Interviewer: A tyrosine stands out among the alanines on one helical face of our target, a plasmid stabilization protein from Verrucomicrobiae. We start with a 93-residue minibinder.

The target sequence: MTYEFHPAAEQEYADAAHWYEDQVEGLGGRFAAAIGQAVMSILKEPGRFQHLGDGLRVFRLNRWPYKLYYGYDQGGSHIRIVCVMHQKRQPEYWMERLRR

The starting binder: MSKKEKKRRRKRFKRFLKKNLKPILKAQVEVFQAAKRGDKKEILKALAKFAKTLADQFESAEPEDKELFLKIVRGELPFLLNFLSYVKSILRR

Co-folded model of the target and the binder:
């Protein structure tokens, strides 16, 4: 089982981590660790989390107001993280990432 | 906190995240991937790589980043212990 981040999702991850670090020293690193934990949970059971259709799924972080949207074909061997999104944002802005 | 201090912290953290923290998190994920495959030899090899990565990144980090590193580890200790417990359970099979 392999994984990757869409470049825009990689930037969202970094931006969020920087934002948390600006608030409290060390908090950005804890956010980065939480993203790593989420990736491991997805890799463990990629078909367990909420299915949104067409292989698209969402993982909600427990202690952070963020979601990870990811693509996974059932029985496949690859995960693509397409968005690292604050829970208050609307999903429409990243849907184009699925078409390209 | 002053505007100048925020800019300095952001620059330091950007370097720390890219250079020190991301490699450690990647090595941790690799241990988990090996554990999912269930090959004890591969798990032990990945654990050794993770421990070496952790030590190397901590030793090479700037002094201020060492303090930041310890602060992060302290805050994430419950998850780390839970992760190691999971890996241990696979090795005992």

How do they meet?

Designer: The binder's first helix runs past that tyrosine, the target's Tyr13, toward its Met40, while the third helix lies near the target's Gly29 and Arg30. Every structure and binding effect here is computed, and none is measured. Each design is compared with the parent sequence, the leading binder at that point, and all replacements are in the binder.

Interviewer: What does Q33R+F50E+I72L do?

Designer: Predicted binding is much weaker, with no reliable placement of the binder. In the parent, Gln33 hydrogen-bonds to the backbone of the target's Met1, Ile72 rests against its Gly29, and Phe50 has no steady target contact. Charging that hydrophobic position might disturb the binder's fold, but the three effects cannot be separated.

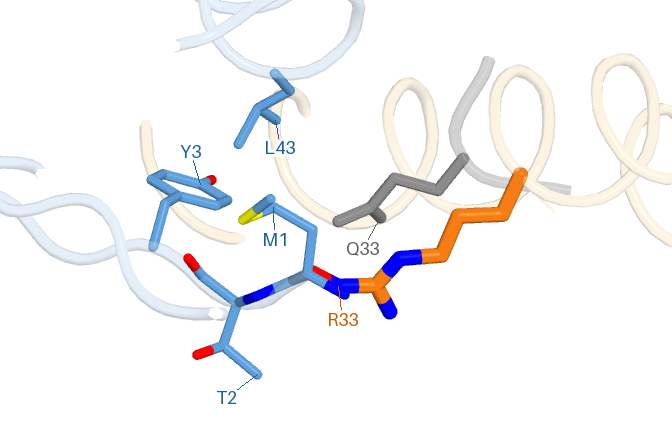
Q33R near the target's Met1 and Leu43, with the old side chain gray, the new one orange and target residues blue. Throughout, dashed lines are the polar contacts of just the one model drawn; only those that persist from model to model count as bonds in the text.

Interviewer: And V29Y+G75Y?

Designer: The predicted effect is strongly negative, and the binder's position becomes uncertain. Its Val29 sits against the target's Tyr3 and Met40, and its Gly75 backbone hydrogen-bonds to the target's Arg30. Either spot may lack room for a tyrosine.

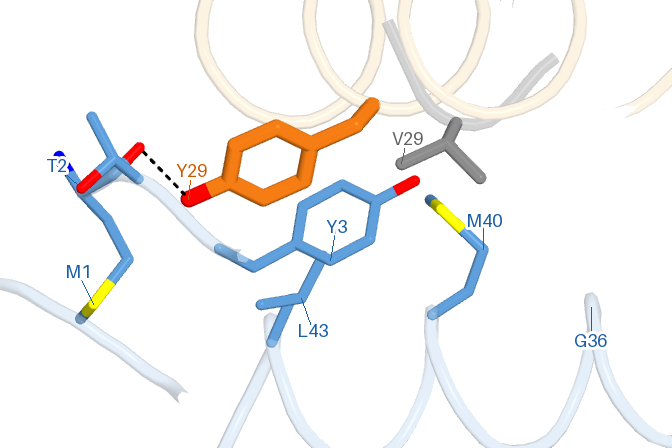
V29Y beside the target's Tyr3, Met40 and Leu43.

Interviewer: What about L17F?

Designer: Predicted binding is weaker. The binder's Leu17 only grazes the target's Ala17, His18 and Ala32. A larger ring could reach further, but this complex is too uncertain to explain the result.

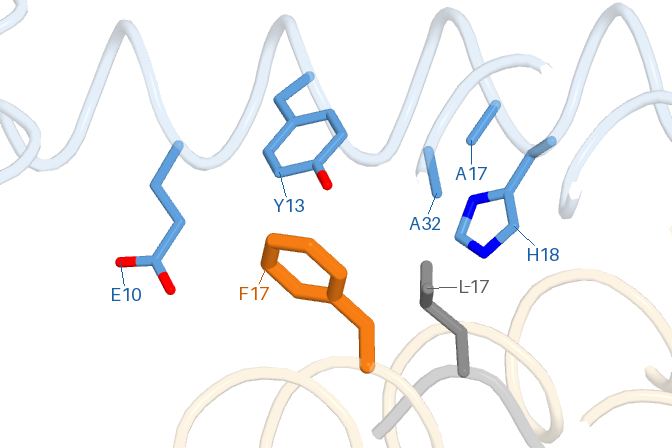
L17F among the target's Tyr13, Ala17, His18 and Ala32.

Interviewer: How does K22D+F79M fare?

Designer: Predicted binding is about the same. The binder's Lys22 forms a salt bridge with the target's Glu10. Aspartate puts a like charge there instead, but hydrogen-bonds to the target's Tyr13, which may compensate. Met79 keeps the phenylalanine's contact with the target's Gln37.

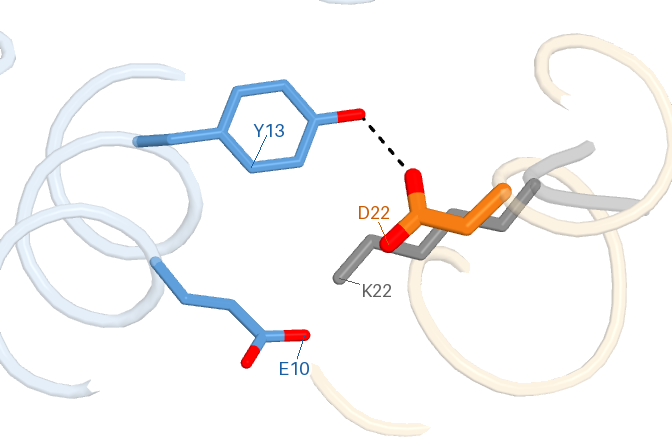
K22D next to the target's Glu10 and Tyr13.

Interviewer: What happens with K14I+L17F+F79L?

Designer: The predicted effect is positive, and this becomes the parent sequence. Binder position 14 moves from the target's His18 to its Ala14, and Phe17 lies across the target's Tyr13, Ala14 and Ala17. Leu79 gives up the target's Gln37. The binder's Arg10 and Lys18 also gain polar links to the target's Asp15 and Gln11, respectively. Small alanines plausibly leave room for large nonpolar groups, but since L17F alone is unfavorable, the gain belongs to the combination.

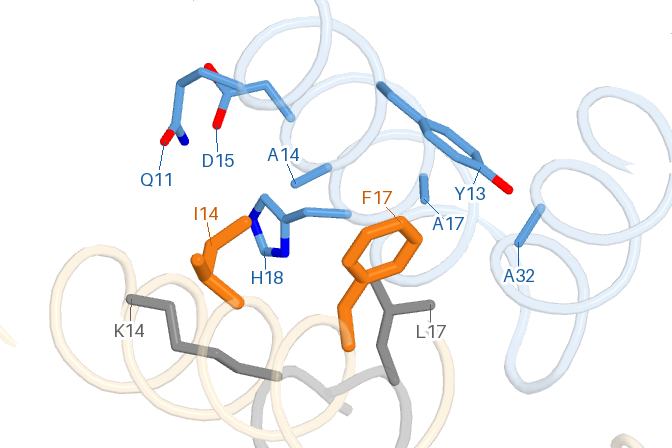
L17F and K14I facing the target's Tyr13, Ala14, Ala17 and His18.

Interviewer: What does R10Y bring?

Designer: Stronger predicted binding, so it is carried forward. The binder's Arg10 pairs with the target's Asp15 and leans on its His18. Tyrosine trades the salt bridge for hydrogen bonds to the target's Gln11 and Asp15 while staying against His18. A rigid ring tipped with a hydroxyl seems to suit this polar patch.

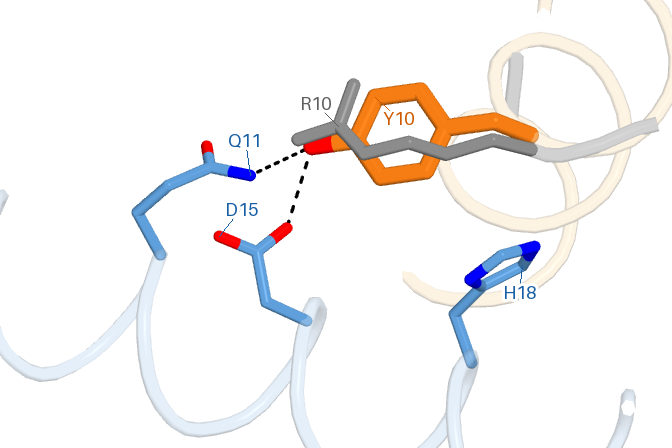
R10Y with the target's Gln11, Asp15 and His18.

Interviewer: And K22R+E67K?

Designer: The predicted effect is positive, and both replacements join the parent sequence. Arg22 keeps the lysine's salt bridge to the target's Glu10 and adds contact with its Tyr13, as a flat guanidinium group can with a ring. Binder position 67 has no steady target contact either way, though its charge reversal could still contribute.

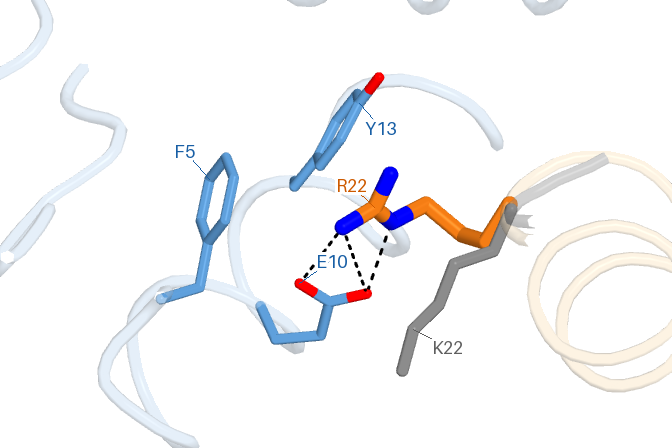
K22R near the target's Phe5, Glu10 and Tyr13.

Interviewer: Where does V29K+K71H lead?

Designer: To far weaker predicted binding, without a trustworthy arrangement of the complex. The parent's Val29 touches the target's Tyr3, and its Lys71 forms a salt bridge with the target's Glu25. The pair puts a charge in a nonpolar spot and a mostly neutral histidine by the acid, and either could be costly.

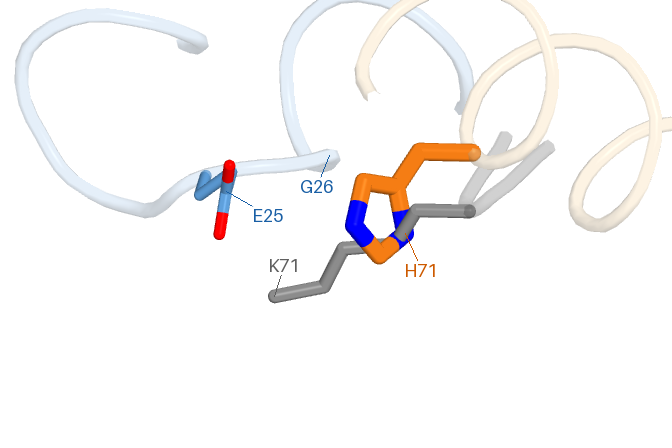
K71H by the target's Glu25 and Gly26, with the variant overlaid on the earlier design's pose.

Interviewer: What about L25Y+E76F?

Designer: The predicted effect is large and negative. The binder's Leu25 touches the target's Ala32, whereas tyrosine reaches its Phe5 and Tyr13 and hydrogen-bonds to its Glu10. The binder's Arg22 loses Tyr13, perhaps crowded out. Glu76 lies along the target's Arg30 and Ala33, while phenylalanine meets Ala32 and Ala33, removing a negative charge from beside that arginine.

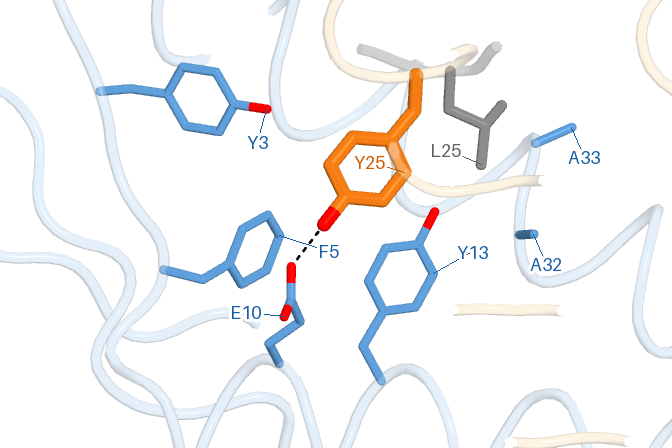
L25Y amid the target's Phe5, Glu10, Tyr13 and Ala32.

Interviewer: How about F17V+K71Q?

Designer: Predicted binding is much weaker. Valine still touches the target's Tyr13 and Ala14 but no longer reaches its Ala17. Glutamine reduces the salt bridge with the target's Glu25 to a hydrogen bond, and the binder's Leu25 leaves the target's Ala32. Lost coverage and lost charge may both matter.

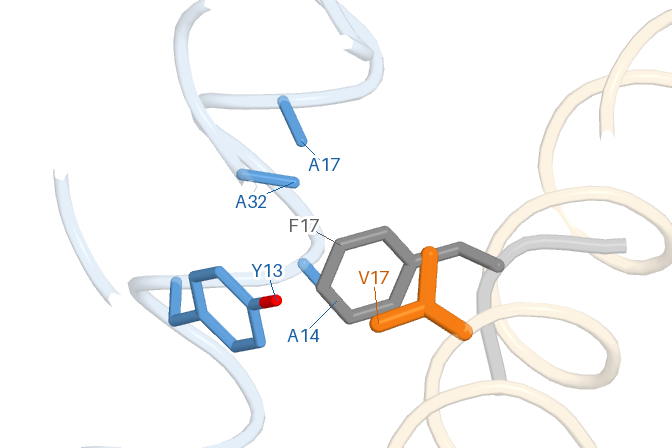
F17V opposite the target's Tyr13, Ala14 and Ala17.

Interviewer: What does I72S do?

Designer: Its predicted effect is negative. The binder's Ile72 covers the target's Gly29, which serine hardly reaches. Glycine has no side chain, so the binder probably has to supply the bulk there.

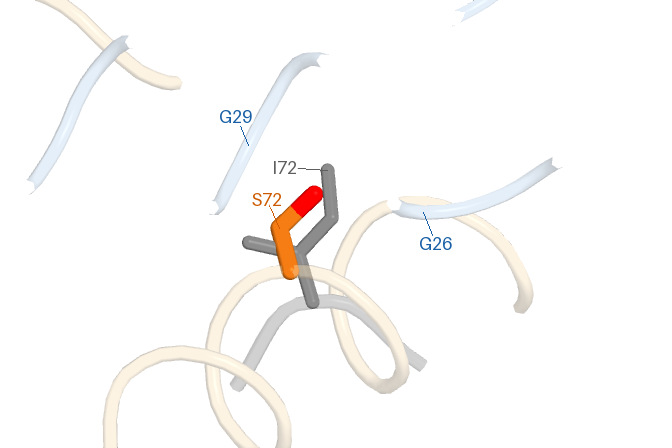
I72S near the target's Gly26 and Gly29.

Interviewer: And R22K+V29A?

Designer: Predicted binding is far weaker. Lys22 retains the salt bridge to the target's Glu10 but loses its Tyr13, and the binder's Leu25 shifts from the target's Ala32 to Tyr13. Ala29 still touches the target's Tyr3, presumably filling less space than valine. These modest changes don't fully explain so large a drop.

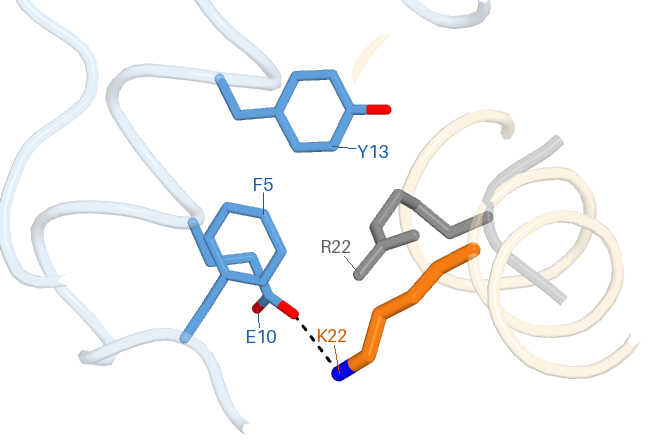
R22K alongside the target's Glu10 and Tyr13.

Interviewer: What comes of Q33D?

Designer: The predicted effect is neutral, so the parent stays. Its Gln33 hydrogen-bonds to the target's Met1 backbone and touches its Leu43, while the shorter aspartate just brushes Met1. The binder's Val29 gains the target's Val39. That hydrogen bond appears dispensable.

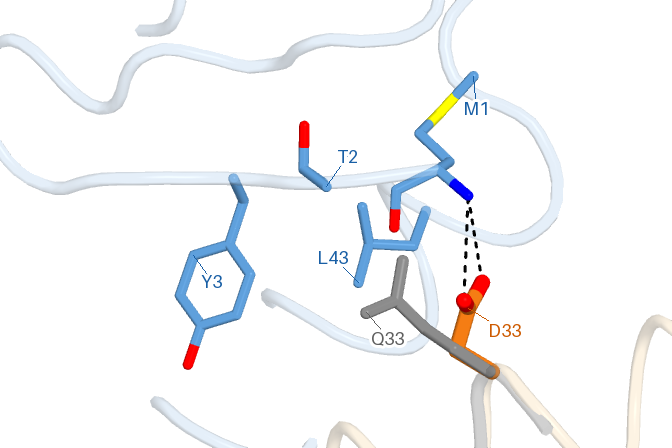
Q33D close to the target's Met1 and Leu43.

Interviewer: What about R22I?

Designer: Predicted binding is essentially unchanged, and arginine is retained. Isoleucine touches the target's Glu10 but loses the salt bridge and the contact with its Tyr13. The binder's Leu25 moves from the target's Ala32 to Tyr13. As K22D+F79M hints, position 22 seems not to need a positive charge.

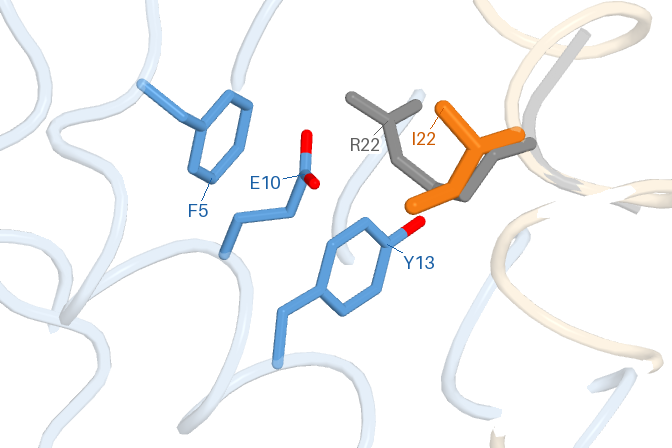
R22I with the target's Phe5, Glu10 and Tyr13.

Interviewer: How does K71R compare?

Designer: Predicted binding is weaker. Lysine pairs with the target's Glu25, while arginine pairs with both its Glu21 and Glu25 and touches its Gly26. Elsewhere, the binder's Arg22 loses the target's Tyr13, and its Leu25 swaps the target's Ala32 for Tyr13. Similar shifts accompany the neutral R22I, so the contacts leave this decline unexplained.

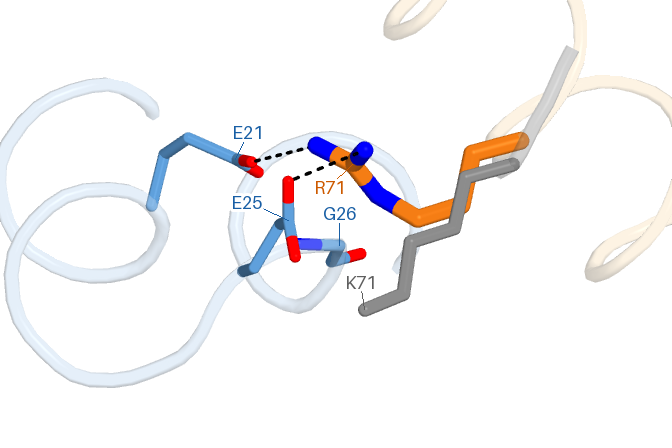
K71R among the target's Glu21, Glu25 and Gly26.

Interviewer: And V29I+F32M+L68V?

Designer: The predicted effect is negative. Ile29 adds the target's Val39 and Met40 to the valine's contact with Tyr3. Met32 keeps the target's Met40 but loses the phenylalanine's contact with its Lys44, and position 68 moves from the target's Glu21 to Glu25. Trimming two side chains may cost more than enlarging one gains.

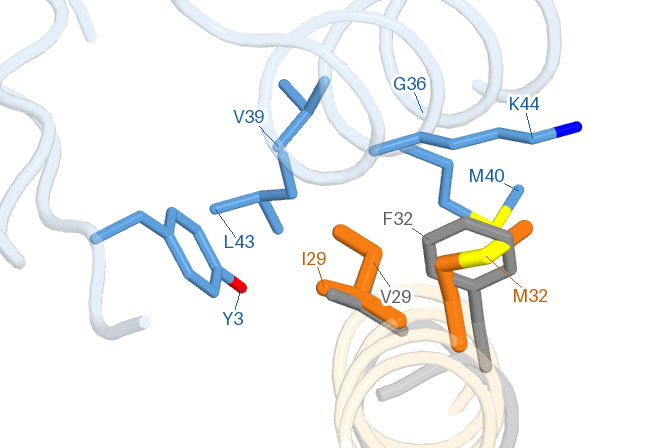
V29I and F32M against the target's Tyr3, Val39, Met40 and Lys44.

Interviewer: What does K36Q do?

Designer: Predicted binding is stronger, making this the parent sequence. The binder's Lys36 hydrogen-bonds to the backbone of the target's Leu43 and Lys44, whereas glutamine only skims them. The contacts don't account for the gain, though removing a positive charge near Lys44 might ease repulsion.

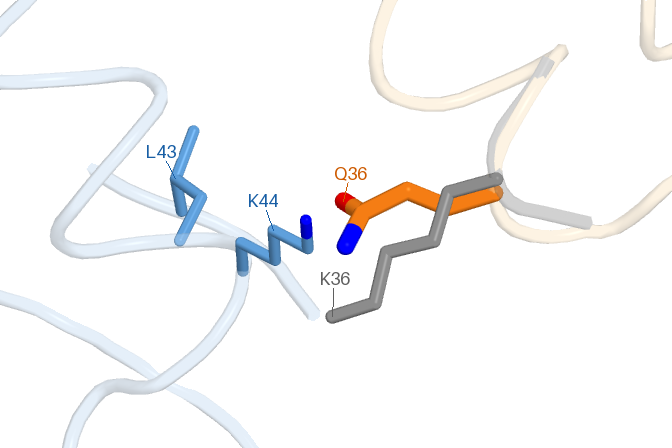
K36Q beside the target's Leu43 and Lys44.

Interviewer: What about Y10K+K18L+E76L?

Designer: The predicted effect is strongly negative. Lys10 keeps the target's His18 but loses the tyrosine's hydrogen bonds to its Gln11 and Asp15. Leu18 trades a hydrogen bond to Gln11 for contact with the target's Glu10 and Ala14. Leu76 leaves the target's Arg30, touching its Gly29 and Ala33. The binder's Arg9 also loses its salt bridge to the target's Asp22. Losing so much polar pairing probably hurts, though no replacement is isolated.

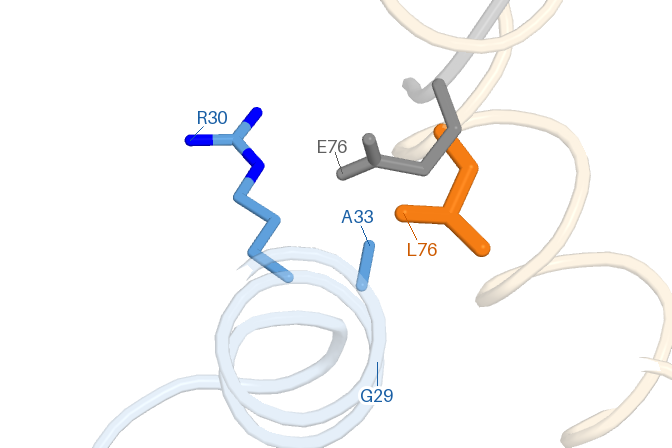
E76L near the target's Gly29, Arg30 and Ala33.

Interviewer: Which design is best overall?

Designer: The one carrying R10Y+K14I+L17F+K22R+K36Q+E67K+F79L. Its predicted binding is much stronger than the starting binder's, and its interface is modelled with confidence.

Its sequence: MSKKEKKRRYKRFIRFFKKNLRPILKAQVEVFQAAQRGDKKEILKALAKFAKTLADQFESAEPEDKKLFLKIVRGELPLLLNFLSYVKSILRR

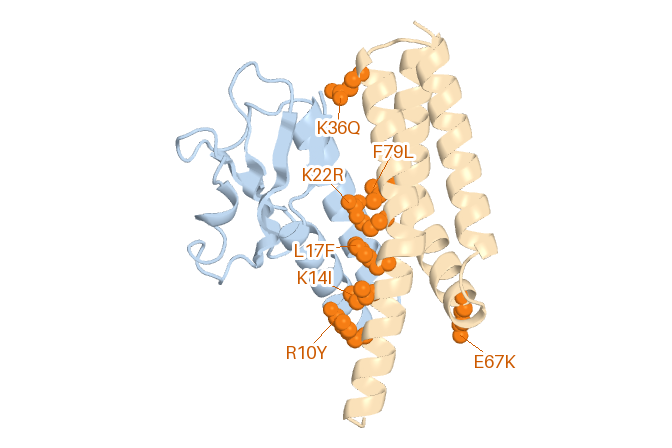
The whole final complex, with the target pale blue, the binder pale orange and side chains that differ from the start as orange spheres.

Interviewer: So what does this target want from a binder?

Designer: The predictions favor nonpolar cover over its small residues. The binder's Phe13, Ile14 and Phe17 lie over the target's Tyr13-to-His18 stretch, with Phe17 favored only alongside other replacements. Binder Leu25 covers the target's Ala32, Ile72 its Gly29, Val29 its Tyr3, and Phe32 and Phe83 its Met40.

Around that surface, they favor a tyrosine at binder position 10 hydrogen-bonding to the target's Gln11 and Asp15, Lys18 by its Gln11, Lys71 opposite its Glu25, and Glu76 beside its Arg30. Glutamine is preferred to lysine at binder position 36, while positions 22 and 33 look tolerant.

They argue against serine at binder position 72 and arginine at 71. Every design that changes Val29, Leu25 or Glu76 also has weaker predicted binding, although those replacements always come with others. Extra contacts, even salt bridges, do not guarantee a predicted gain.